# Substitutions in a minibinder against a DUF4332 domain-containing protein

The target is a DUF4332 domain-containing protein from a Chloroflexota bacterium.

Target sequence: MNLFSQKKCDAWRDALNQYDALLLAHQVNQLVEIDAWYRGVLPKELAERAPAYLTKEEFLEILRWKMKRGDWREYNRIRIANIDARKIKQTAQDAFAEARTLADDIPTASKEYKVPIQILCQLDGVGPATASAALAAYRPDLYPFFDEWIAKQIEGLGKVAFTASYYWKYADAIRGKARELKKKCGDEWNAQEVGQALWVASGGKIKVK

Starting binder sequence: GRRRRFFSEREKRELLEKYLRLFFESLARGAKRYSKNPKRLKDFLEAYARRLRRLIRFFENGDDSPLFR

All structures and binding outcomes described here are computational predictions, not measurements.

## The surface around target D20 and E33

The first candidate combines S26→A and R51→S, and its predicted interface is about as good as that of the parent sequence, the best design so far. Binder R51 forms salt bridges with target D20 and D35 but lies near the positive target R39. Serine gives up the bridges and hydrogen-bonds to D20, while binder A26 adds contact with target V32. These gains and the relief of repulsion may offset the loss. The starting design remains the parent sequence.

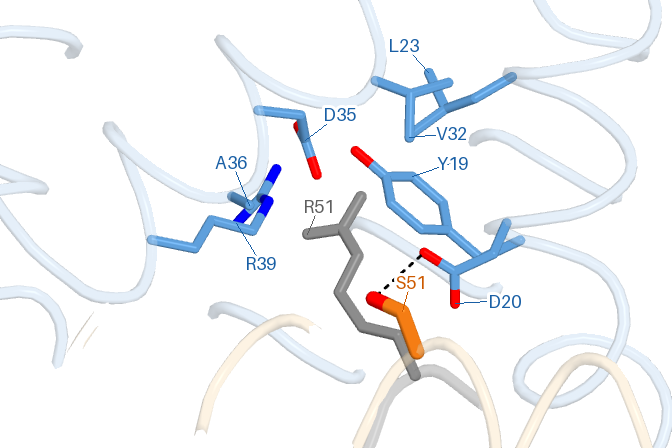
R51→S near target D20, D35 and R39, with the old side chain in gray, the new one in orange and target residues in blue. Throughout, dashed lines are the polar contacts of just the one model drawn; the description keeps to bonds found in a majority of the models.

With R54→Y and L55→Y, the binder is predicted to grip the target far worse. In the parent's second helix, R54 rests against target L16 and N17, and L55 against target A21. The candidate cannot be placed reliably, so its contacts are unknown. Adjacent aromatic rings may be too bulky for this stretch.

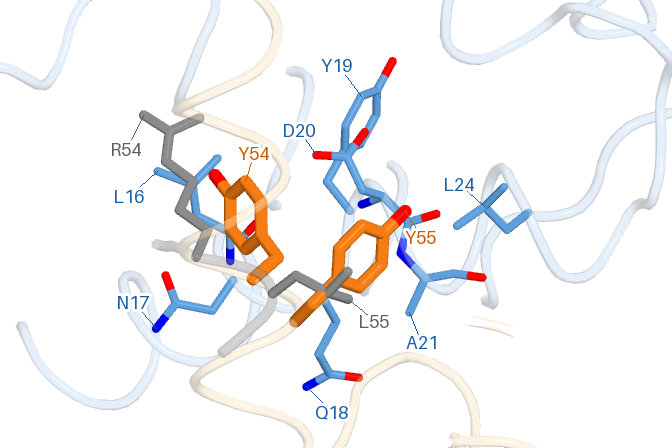
R54→Y and L55→Y, overlaid on the parent's pose, beside target L16, N17 and A21.

Pairing S26→R with F44→V is a large predicted setback. Binder S26, in the first helix, lies against target E33, and binder F44, in the second, covers target A36 and V41. No dependable binding arrangement emerges. Arginine may crowd its site despite its complementary charge, or valine may leave the nonpolar patch underfilled.

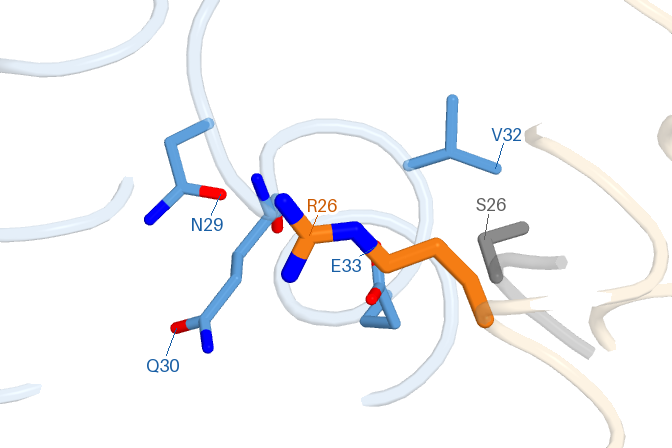
S26→R, overlaid on the parent's pose, beside target V32 and E33.

## Along the binder's second helix

The computed outcome for F6→D with R40→K, relative to the parent sequence, is a gain. Binder position 6 sits in a loop and has no lasting target contact in either form. At position 40, lysine loses arginine's salt bridge to target E45 but lies against both E45 and V41. Binder S26 also gains a hydrogen bond to target E33, and binder F44 comes into contact with the same residue. Better seating of the helices may explain the gain, though neither substitution is isolated. Both are carried forward.

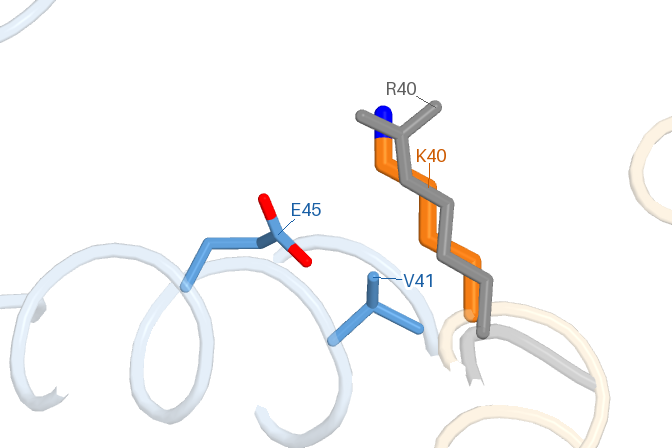
R40→K beside target V41 and E45.

The combination of Y34→I and R51→Y greatly weakens the modelled interaction. Binder Y34 only grazes target W37, whereas binder R51 engages target D20, D35 and A36. The candidate has no trustworthy placement. Since serine was tolerated at position 51, a poorly fitting ring is a likelier cause than lost charge alone, although the change at 34 may contribute.

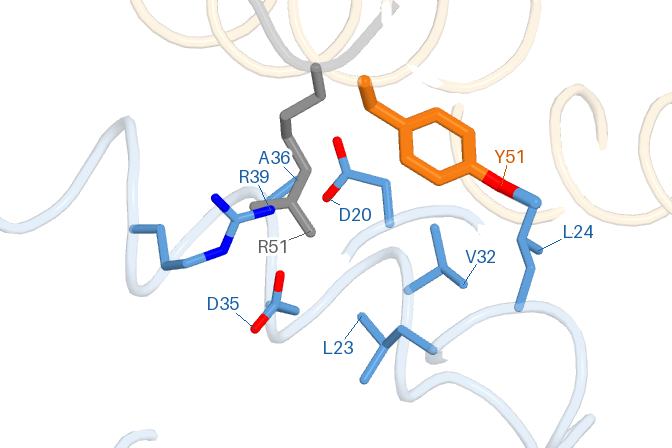
R51→Y among target D20, D35, A36 and R39.

The predicted interface for R2→M with F58→S is worse than that of the parent sequence. Binder position 2, in a loop, makes no sustained contact before or after. Binder F58 spans target N17, Q18 and A21, while serine reaches only Q18. In the following loop, binder S65 loses its hydrogen bond to target Q18, and binder L67 leaves target L22. The ring probably both covers the target and helps position that loop.

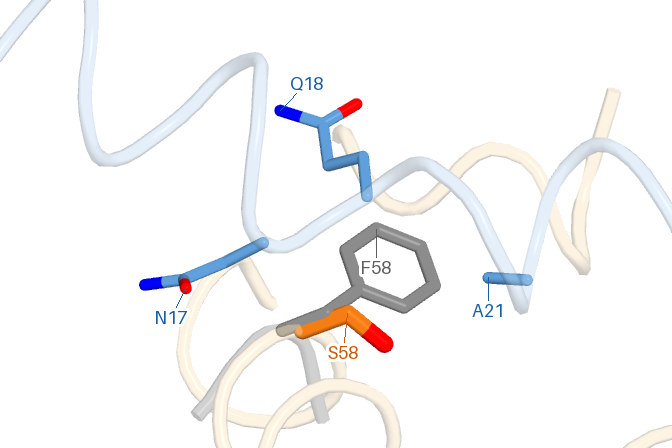
F58→S beside target N17, Q18 and A21.

## The first helix and the target's E33 and W37

With K18→T and S26→W, the binder is expected to hold the target far less well. Binder K18 merely brushes target Q27, but binder S26 hydrogen-bonds to target E33, including its backbone. The candidate finds no convincing position on the target. Tryptophan is plausibly too large for a site where the helix approaches the target so closely.

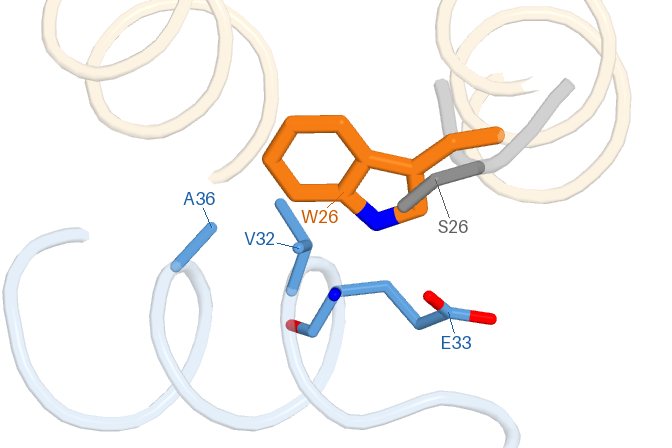
S26→W, overlaid on the parent's pose, near target V32, E33 and A36.

Together, R29→N and Y34→F amount to a predicted setback. The shorter, neutral asparagine hardly reaches target E33, so the salt bridge from binder R29 disappears. Binder F34 sits more fully against target W37, but binder F23 and Y48 lose contact with target V32, and Y48 loses its hydrogen bond to the E33 backbone. Loosening around V32 and E33 appears to outweigh the added aromatic contact.

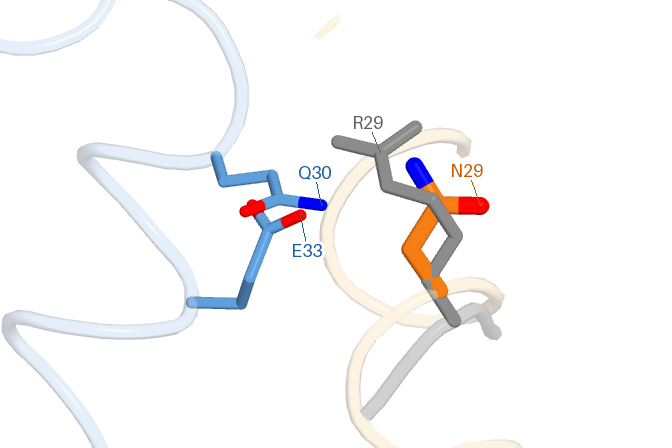
R29→N beside target Q30 and E33.

Against the parent sequence, the computed outcome for Y34→F with K39→S is a loss. Binder F34 now meets target W37 and V41, but serine at 39 gives up lysine's salt bridge to target E48 and makes no stable contact of its own. Binder F44 also loses target V41. The missing bridge is a plausible cause, but F34 appears in this candidate and the last, so it may carry a cost too.

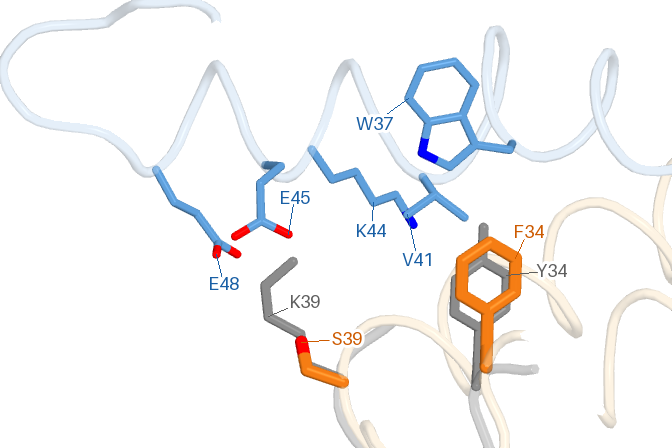
Y34→F and K39→S with target W37, V41 and E48.

## The binder's arginines near target N17, D20 and E33

Introducing R2→Q and R54→E sharply weakens the predicted interaction. Binder R2 has no persistent partner, while binder R54 lies along target L16 and N17. The complex is too uncertain for new contacts to be read. Glutamate at 54 would bring negative charge near target D20 and E193, which suggests repulsion.

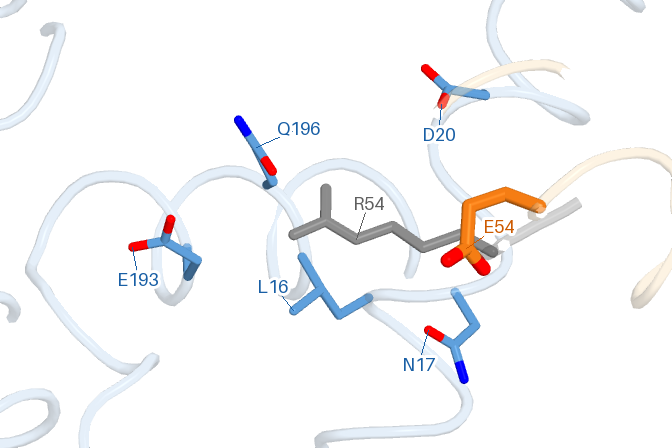
R54→E near target L16, N17, D20 and E193.

The modelled interface for S26→T with R29→L is far worse than that of the parent sequence. Threonine still touches target E33 but lacks serine's hydrogen bonds. Leucine cannot replace arginine's salt bridge and only skims target Q30. Binder Y48 also loses its bond to the E33 backbone. A new salt bridge from binder R33 to target E33 apparently does not make up for the disrupted polar network.

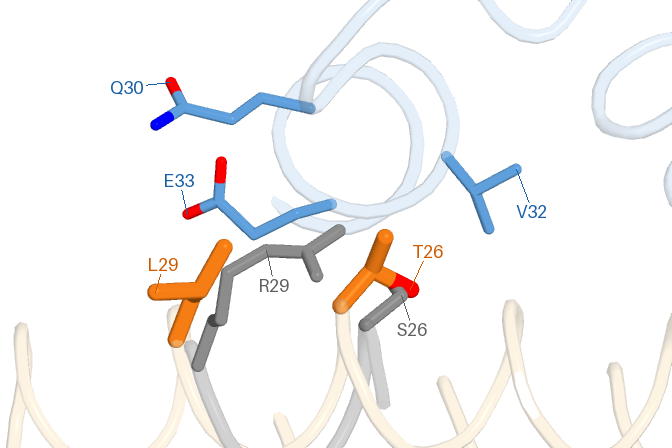
S26→T and R29→L beside target Q30, V32 and E33.

With R50→T and R51→L, the binder's predicted grip is much poorer. Binder position 50 is at the margin of the interface in either form. Leucine at 51 touches target D20 but loses the salt bridges to D20 and D35, and binder F23 leaves target L24 and V32. Binder R54 picks up a bridge to D20, though close to the like charge of target R39. Unlike serine, leucine offers D20 no hydrogen bond, which may explain why these candidates fare so differently.

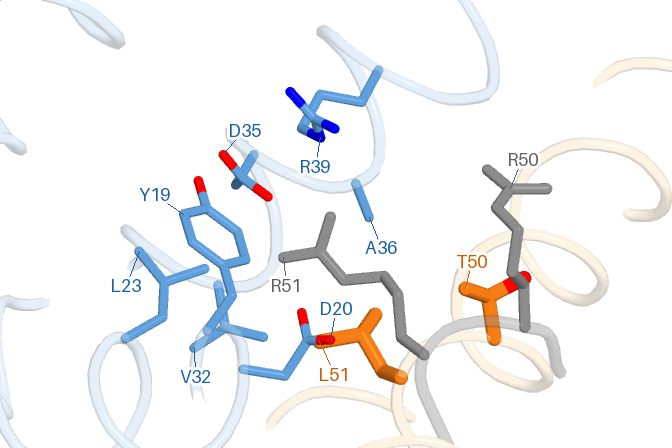
R51→L and R50→T near target D20, D35 and R39.

## The ends of the second helix and the final loop

The pair D43→L and R54→P is a major setback in the prediction. Leucine keeps contact with target V41 and K44 but loses aspartate's salt bridge to K44. Proline at 54 meets target D20 and A21 instead of L16 and N17. The binder shifts on the target, and its F23 loses target L24 and V32. Proline lacks a backbone hydrogen-bond donor and may distort the helix, although its effect is not separated from that of leucine.

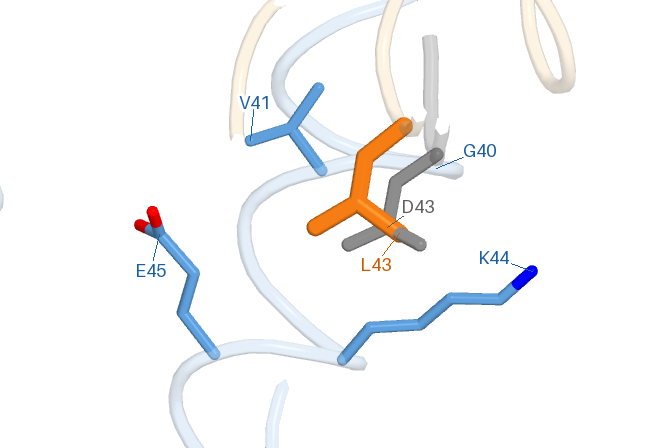
D43→L beside target V41, K44 and E45.

For D43→Y with D63→Q, the computed outcome is a gain over the parent sequence. Tyrosine also gives up the salt bridge to target K44, but it extends across V41, K44, E45 and E48 and hydrogen-bonds to E48. In the binder's final loop, D63 had no steady partner, whereas Q63 lies against target D14 and hydrogen-bonds to it. Each substitution replaces a negative charge with a hydrogen-bond donor near acidic target residues, so either may be responsible. The gain comes despite the loss of binder S26's hydrogen bonds to target E33. Both substitutions are carried forward.

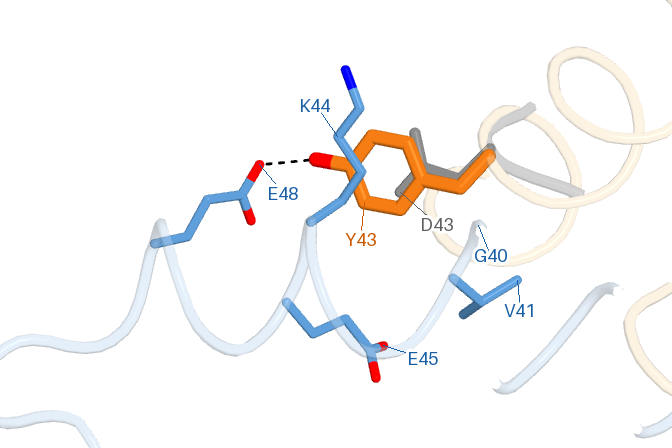
D43→Y beside target V41, K44, E45 and E48.

Combining R51→S and F58→V weakens the predicted interaction relative to this new parent sequence. Binder S51 again trades salt bridges for a hydrogen bond to target D20. Valine at 58 keeps only target Q18, and binder P66 and L67 lose target G203 and L22, respectively. The resemblance to F58→S, together with the earlier tolerance of S51, points to the missing ring as the likelier cause.

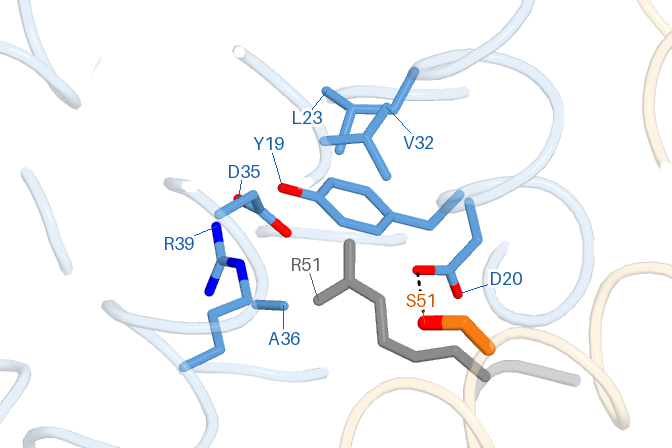
R51→S among target D20, D35, A36 and R39.

## The whole interface

The best design carries F6→D, R40→K, D43→Y and D63→Q. It is predicted to bind far better than the starting design, and its interface is modelled with confidence.

Final binder sequence: GRRRRDFSEREKRELLEKYLRLFFESLARGAKRYSKNPKKLKYFLEAYARRLRRLIRFFENGQDSPLFR

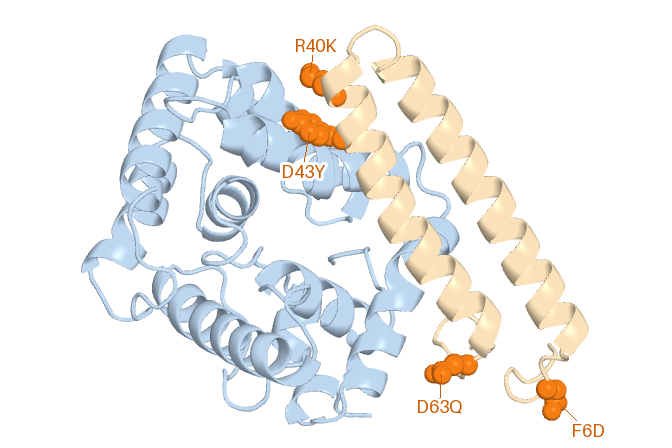
The final complex, with the target in pale blue, the binder in pale orange and the side chains that differ from the start as orange spheres.

The predictions favor a binder that covers the target's nonpolar patches and offers polar partners to the surrounding acidic residues. Binder Y19, F23, F44, Y48, L55 and L67 cover a surface that includes target A21, L22, L24, V32, A36 and V41. An aromatic ring is favored at binder position 58, against target N17, Q18 and A21. Toward the edges, the favored set is lysine at 39 and 40 and tyrosine at 43, facing target E45 and E48, with glutamine at 63 facing target D14.

Near target E33, the predictions favor a small residue at binder position 26, serine or alanine, and arginine at 29. Position 51 appears to need a polar partner for target D20, either arginine or serine, and arginine remains the best residue tried at 54. Because every candidate changes two positions, these individual preferences are inferences. On that basis, the changes to avoid are larger side chains at 26, smaller ones at 44 or 58, loss of the positive charge at 29 or 39, replacement of the tyrosine at 34, leucine or tyrosine at 51, tyrosines at 54 and 55, and glutamate or proline at 54.